Designing a minibinder for the copper chaperone PCu(A)C

The target is the copper chaperone PCu(A)C from Gracilimonas.

Target sequence: MRKTVFLLLISGLMLSVACTNQKAEKENVSEEPDVIRERVRPAASGGTSAAYFVYTNSLDKADTLRSVEADFADMVQVHESYETEEGMMGMREQKEVMVQPGQEIRFRQGGLHIMLMGLNQELKAGDSVAIRLKFAGAGEVVRKLQVQP

Starting binder sequence: DKEERIKELEEELEKIIELVENPEPESPEEYEDLFFRFIDAAMELRKLDKEAYAPFRAYLKKFMGMDIQ

The two are predicted to dock like this:
């Protein structure tokens, strides 16, 4: 169910008690769009999971993520979710990802993310796994992540 | 039972197609969950019966850009 809150300005000679002028300002908006819970999703053996985390390019030059590997998955790809003009969503592979000096690559649910396909083991909440990022400049960077829903 | 599993996978794939194409999901996260379920079911069906999998190949390409024979 979608909830939409509008500020309504009502003036005139109406005697209605339904004029909600500024009373609806207090809404519990849990908005943390730039905070990423760093994790790998739980998944069954043979299934598909994803990794979410933030990587910062600490070099003084641009770098390029060329590939990602994980010993527990047969195929690992960087994918990006996108919205079509018809309002449907799709996913497509990003063969490489550039990142400027001091900038971040943000792998998040519903955006750019690392897909982990053909798992050779179950990933259970609380497990710790390692993902290897292969950069043109930085070389191999290992990220350890916890499996969490 | 292999034939029973094939029917289950076909039903799951058809259900997911219906949900995605009659845009009921409200968020990218919900679409992502459906796509992960779709690829898992499609790959298992492909292993069990390539002829049963064949009609779903086009949807895998449409949803995820993956073209798997």
């Amino acid at each position: 169910m979608r909830k939409t809150v509008f500020l309504l300005l009502i003036s005139g000679l109406m005697l209605s008690v339904a004029c909600t002028n500024q009373k609806a300002e207090k809404e519990n908006v849990s908005e943390e769009p730039d905070v990423i819970r760093e994790r790998v999703r739980p998944a069954a053996s043979g299934g598909t999971s994803a990794a979410y985390f933030v990587y910062t390019n600490s070099l003084d030059k641009a770098d390029t993520l060329r590939s990602v590997e994980a010993d527990f998955a047969d195929m690992v790809q960087v994918h990006e979710s996108y919205e079509t003009e018809e309002g449907m969503m799709g996913m497509r592979e990003q063969k490489e990802v550039m990142v400027q000096p001091g900038q971040e690559i943000r792998f998040r649910q519903g955006g750019l993310h690392i897909m982990l396909m053909g798992l050779n083991q179950e990933l259970k909440a609380g497990d710790s796994v390692a993902i290897r990022l292969k950069f043109a400049g930085a070389g191999e960077v290992v990220r350890k992540l916890q499996v969490q829903p | 039972d292999k034939e029973e599993r094939i029917k289950e996978l076909e039903e799951e794939l058809e259900k997911i197609i219906e949900l995605v194409e009659n845009p009921e999901p409200e968020s990218p996260e919900e679409y992502e969950d459906l796509f992960f379920r779709f690829i898992d079911a499609a790959m298992e069906l492909r292993k069990l019966d390539k002829e049963a999998y064949a009609p779903f190949r086009a949807y895998l390409k449409k949803f995820m850009g993956m073209d798997i024979q």

Every structure and outcome here is a computed prediction, and none is a measurement.

Q: The starting binder is the first baseline. Its Glu32 hydrogen-bonds to the target's Tyr52 and Gly110 backbone and rests against Gln109, while its loop residue Glu26 makes no lasting contact. What does E26W/E32H do?

A: Predicted binding is much weaker, so the baseline stays. His32 hydrogen-bonds to target Ser81 and lies against Met91, Gln109 and His113, while Trp26 finds no partner. Losing the glutamate's hydrogen bonds is the likely cost.

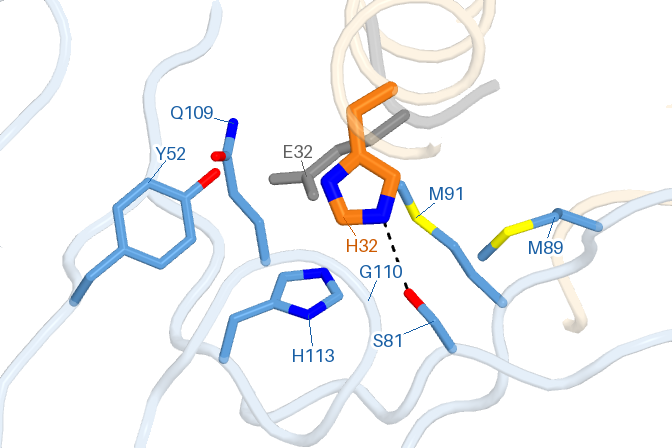
E32H, with the old side chain in gray, the new in orange, and target residues including Tyr52, Ser81 and Gly110 in blue. Here and below, any dashes link polar atoms that lie close in one sampled model; some don't hold up in repeat predictions, and the text doesn't count them.

Q: Binder Asp40 touches target Gly47 and hydrogen-bonds to both the backbone and side chain of Thr48. Binder Val20 grazes target Met88. How does V20E/D40N fare?

A: This mutant is predicted to impair binding and is dropped. The binder shifts, Glu20 grazes target Met89, and Asn40 bonds only to the backbone of Thr48. A neutral amide may suit the threonine hydroxyl less well than a carboxylate does.

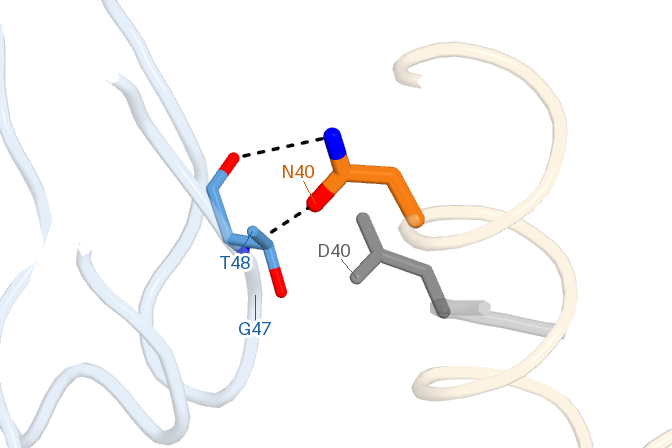
D40N beside target Gly47 and Thr48.

Q: Binder Glu29 leans on target Gln109, and binder Tyr31 on target Met89. What follows from E29S/Y31I?

A: Predicted binding is weaker, and neither substitution is kept. Ile31 still meets Met89, but Ser29 loses steady contact with the target. The shorter reach at 29 or the missing aromatic ring at 31 could be responsible.

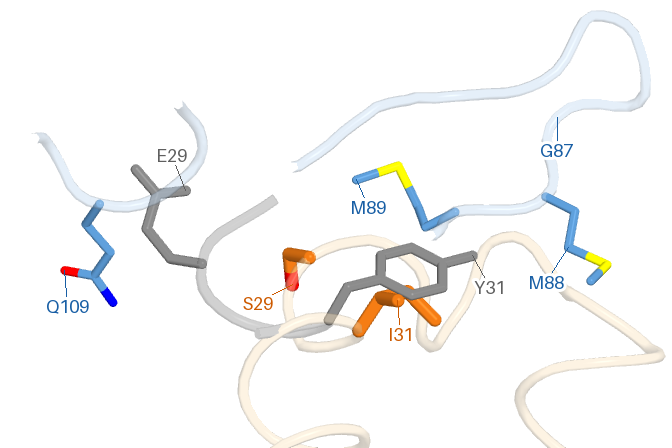
Y31I and E29S with target Met88, Met89 and Gln109.

Q: What about Y31V/D40V, which replaces the tyrosine against target Met89 and the aspartate bonded to target Thr48?

A: It is predicted to impair binding severely and is discarded. Val31 still reaches Met89, while Val40 only brushes Thr48. Valine's side chain cannot hydrogen-bond and is a poor helix former, and both traits may matter here.

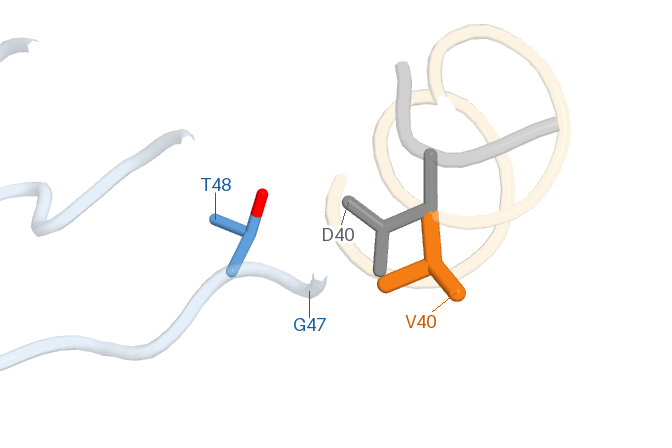
D40V near target Gly47 and Thr48.

Q: Binder Phe36, on the second helix, lies against target Arg41, Ala50, Met91 and Met115. Met66, in the binder's tail, meets target Met117. How does F36I/M66L compare?

A: Predicted binding is stronger, and this mutant becomes the baseline. Ile36 contacts target Arg41, Thr48 and Met115, and Leu66 keeps Met117. Binder Glu32 also settles against target Tyr52 and His113. A smaller hydrophobic residue at 36 may let the helix seat better, though either substitution could supply the gain.

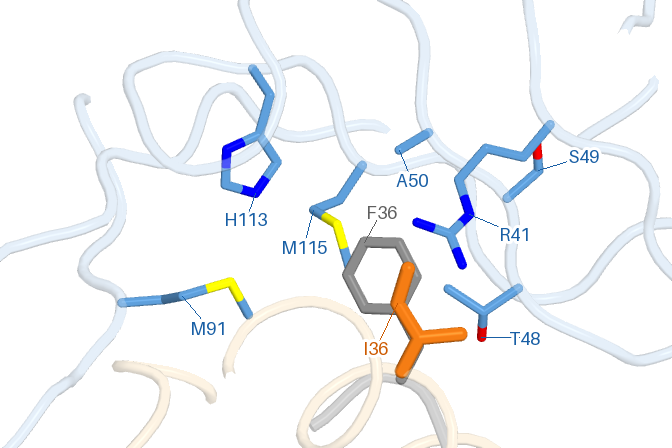
F36I among target Arg41, Thr48, Met91 and Met115.

Q: Binder Ile36 now meets target Arg41, Thr48 and Met115, and binder Ile39 lightly touches the latter two. What happens with I36T/I39Q?

A: Predicted binding is far weaker, leaving the baseline unchanged. Thr36 retains only Thr48, while Gln39 hydrogen-bonds to Thr48 and reaches target Met117. The new bond apparently cannot offset placing polar side chains on a methionine-rich surface.

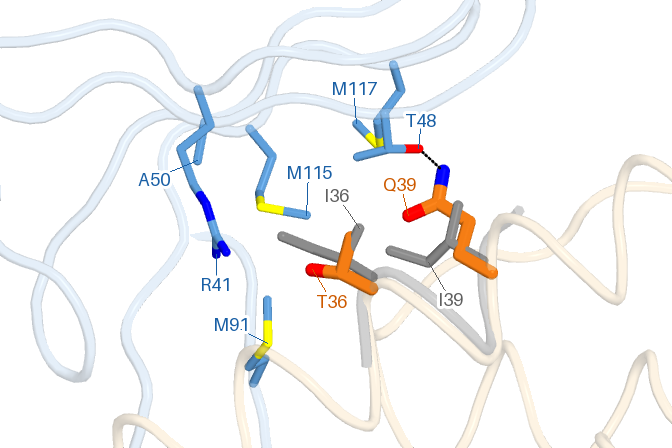
I36T and I39Q with target Arg41, Thr48, Met115 and Met117.

Q: Binder Phe35 spans target Met89, Gly90 and Met91, and binder Asp40 bonds to target Thr48. What is the effect of F35I/D40E?

A: The pair is predicted to impair binding and is set aside. Ile35 touches only Met91, and Glu40 meets target Gly47 without bonding to Thr48. This suggests that ring shape and side-chain length matter even when hydrophobicity and charge are preserved.

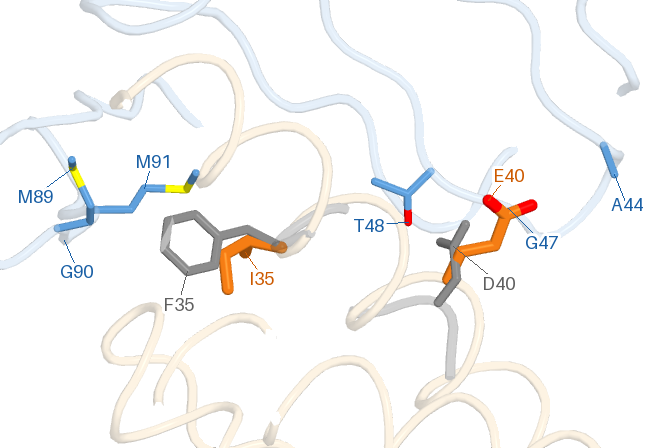
D40E and F35I with target Gly47, Thr48, Met89 and Met91.

Q: Binder Ile39 just skims target Thr48 and Met115, and Ala52, on the binder's third helix, has no regular target contact. What does I39L/A52K bring?

A: It is predicted to improve binding, and both substitutions join the baseline. Leu39 rests against target Thr48 and Met117, while Lys52 stays off the interface. Leucine branches farther from the backbone and may fill this spot better, although a contribution from Lys52 cannot be excluded.

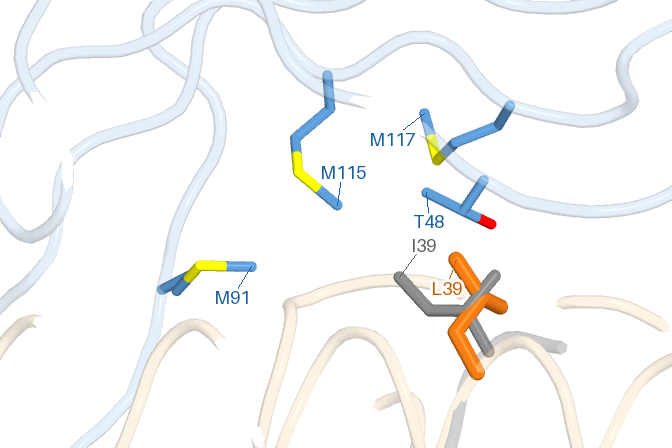
I39L beside target Thr48, Met115 and Met117.

Q: Glu21, on the binder's first helix, touches target Met88, and binder Leu39 meets target Thr48 and Met117. How does E21W/L39Y do?

A: Predicted binding is much weaker, and the mutant is rejected. The binder moves, and Tyr39 keeps only Met117. Trp21 meets target Leu13 and Ser16, as the first helix engages the target's hydrophobic N-terminal stretch. The bulky rings may favor a different, poorer placement.

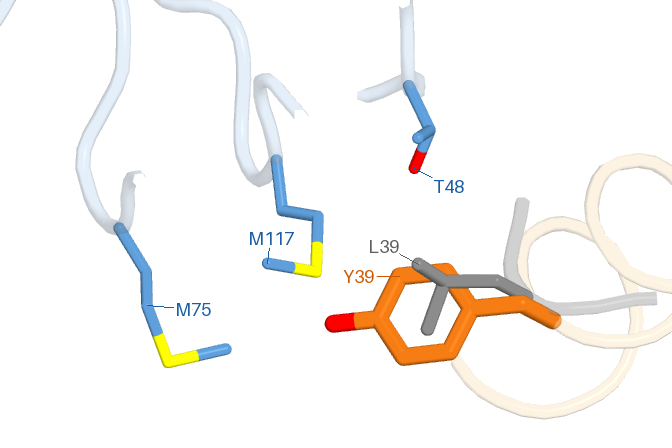
L39Y with target Thr48, Met75 and Met117, the old binder overlaid on the new pose.

Q: Neither Pro25, in a binder loop, nor Arg37, on its second helix, touches the target consistently. What comes of P25G/R37E?

A: Predicted binding is stronger, making this the new baseline. Neither new residue makes steady contact, so contacts do not explain the gain. Altered loop flexibility or overall charge might contribute.

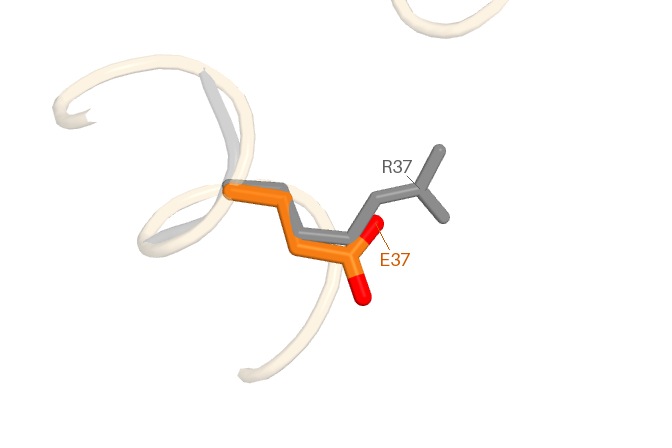
R37E, with no target residue near enough to draw.

Q: In this baseline, Glu29 forms a salt bridge with target Arg108 and touches Gln109, while binder Asp40 still bonds to target Thr48. What does E29Q/D40K change?

A: It is predicted to impair binding greatly and is not adopted. Gln29 keeps Gln109 but loses the salt bridge, and Lys40 touches Thr48 without hydrogen bonds. Removing each carboxylate probably has a cost.

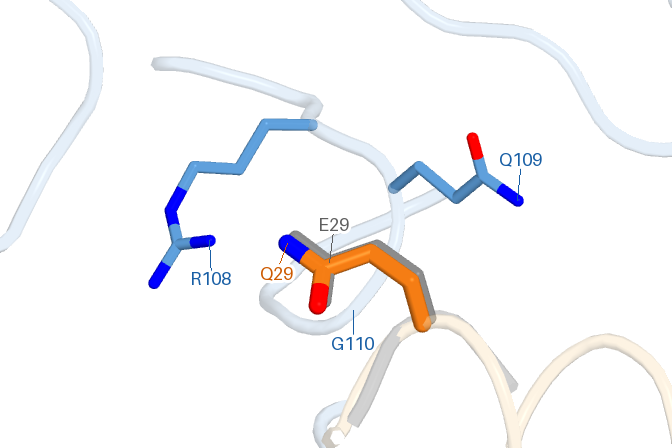
E29Q near target Arg108, Gln109 and Gly110.

Q: Pro28, at the start of the binder's second helix, sits against target Met89 and Gly110. Binder Asp40 engages target Gly47 and Thr48. How does P28S/D40Q turn out?

A: The baseline stands, as predicted binding is weaker. Ser28 hydrogen-bonds to the Gly110 backbone but leaves Met89, and Gln40 merely rests on Thr48. The added bond seems too little to repay those losses.

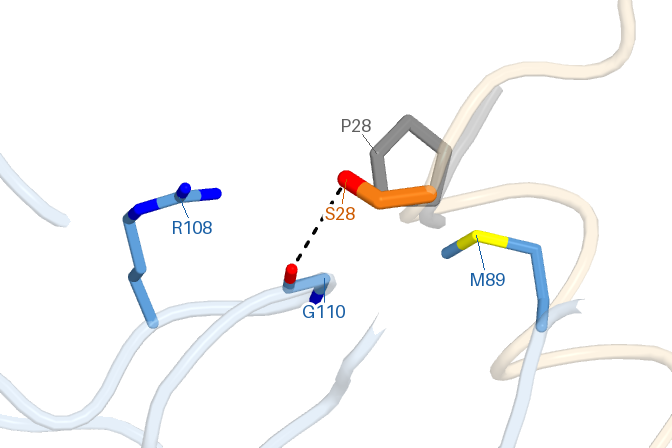
P28S beside target Met89, Arg108 and Gly110.

Q: Binder Glu29 pairs with target Arg108, and binder Glu32 bonds to target Tyr52 and Gly110. What results from E29T/E32Y?

A: Predicted binding is far weaker, and both substitutions are dropped. The mutant cannot be placed reliably on the target, so its contacts are unknown. Tyrosine may be too large for the site that Glu32 occupies, but that is conjecture.

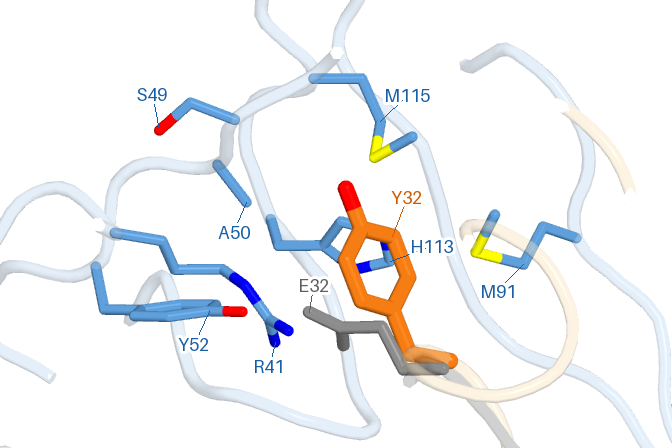
E32Y overlaid on the earlier design's pose, near target Tyr52, Met91 and His113.

Q: Binder Phe35 covers target Met89 through Met91, while binder Leu66 now only brushes target Gln77 and Met117. What about F35M/L66N?

A: This mutant is predicted to impair binding sharply and is discarded. The binder shifts, Met35 holds only Met91, and Asn66 has no stable contact. A flexible chain probably covers this target strand less well than a flat ring, though the polar residue at 66 may also hurt.

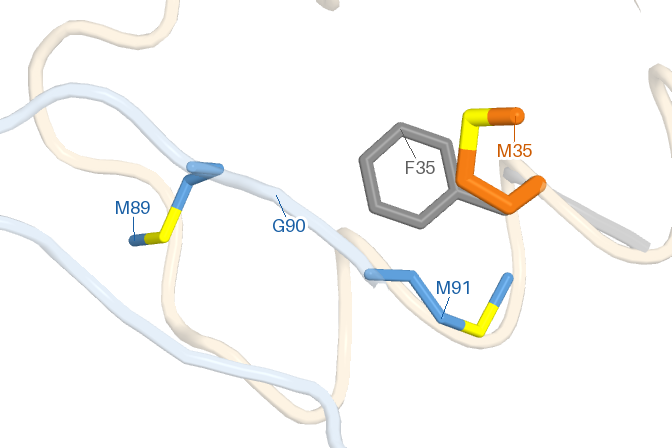
F35M against target Met89, Gly90 and Met91.

Q: The binder's Leu39 lies on target Thr48 and Met117, next to its Asp40, which bonds to Thr48. How does L39S/D40N compare?

A: Predicted binding is weaker, so the baseline holds. In a shifted pose, Ser39 hydrogen-bonds to Thr48 but misses Met117, and Asn40 bonds only to the Thr48 backbone. Serine may partly replace the aspartate's lost bond while giving up hydrophobic contact.

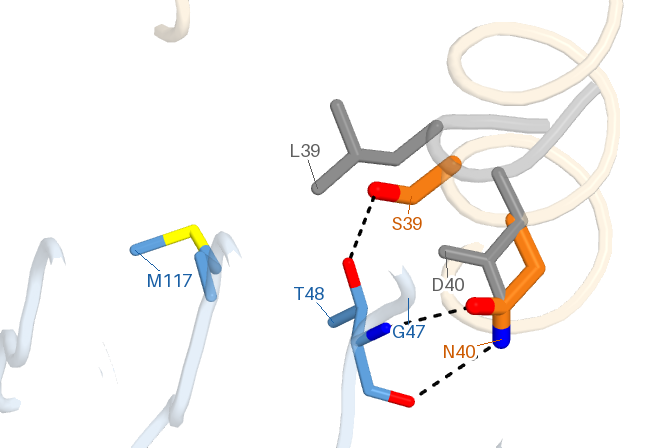
D40N and L39S with target Gly47, Thr48 and Met117.

Q: Binder Glu32 bonds to target Tyr52 and Gly110, and binder Asp40 to target Thr48. What does E32V/D40Q do?

A: Much weaker predicted binding rules it out. Val32 touches target Met91 and Gln109 without hydrogen bonds, and Gln40 bonds only to the Thr48 backbone. Disturbing polar contacts at both sites along the helix likely explains the large loss.

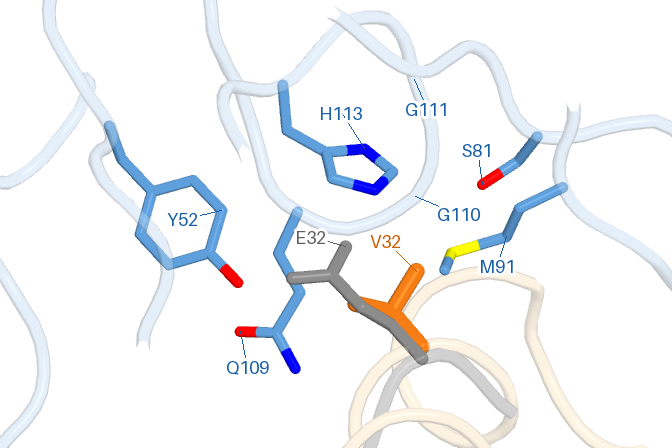
E32V among target Tyr52, Met91, Gln109 and Gly110.

Q: Binder Leu39 contacts target Thr48 and Met117, and Met64, on the binder's third helix, meets target Met91. What happens with L39S/M64I?

A: It is predicted to impair binding heavily and is not kept. Ser39 scarcely reaches Thr48, while Ile64 still meets Met91. Lost hydrophobic contact at 39 is a plausible cause, but the milder result for L39S/D40N suggests that the accompanying substitution matters too.

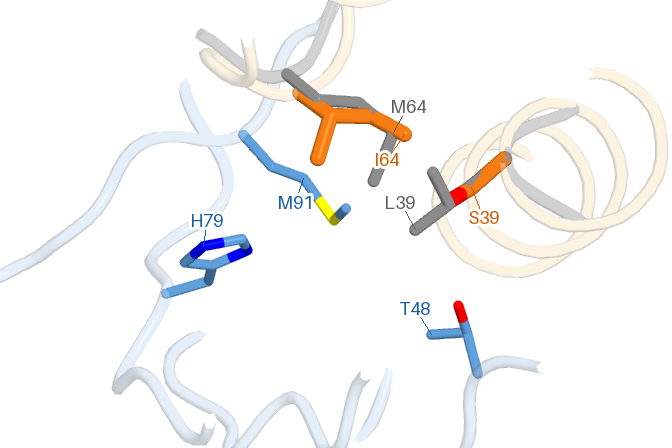
M64I and L39S with target Thr48, His79 and Met91, the old binder overlaid on the new pose.

The best design carries P25G/F36I/R37E/I39L/A52K/M66L, and its predicted binding is far stronger than the starting binder's, with a confidently modelled interface.

Final binder sequence: DKEERIKELEEELEKIIELVENPEGESPEEYEDLFIEFLDAAMELRKLDKEKYAPFRAYLKKFMGLDIQ

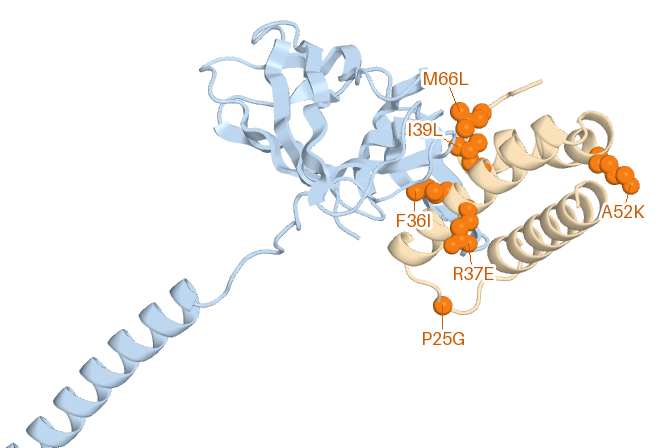
The whole final complex, with the target pale blue, the binder pale orange, and side chains that differ from the start as orange spheres.

Against this target, the predictions favor a helix with a hydrophobic middle flanked by acidic side chains. On one side, binder Glu32 hydrogen-bonds to target Tyr52 and Gly110, while binder Glu29 and Asp33 form salt bridges with target Arg108 and Arg41, respectively. On the other, binder Asp40 bonds to both the backbone and side chain of target Thr48, which no replacement tried there reproduces.

Between them, the predictions favor an aromatic ring at binder position 35 over target Met89 through Met91, isoleucine at 36 against target Met115, and leucine at 39 against target Thr48 and Met117. The binder's Pro28, Tyr31 and Met64 add contact with the target's methionines, and its Phe63 makes a backbone hydrogen bond with target Met91.

Because substitutions come in pairs, each single-position preference is an inference. With that caution, the predictions argue against replacing the binder's acids at 29, 32 and 40, removing the ring at 35, putting polar residues at 36 or 39, or crowding 39 with a bulky aromatic side chain.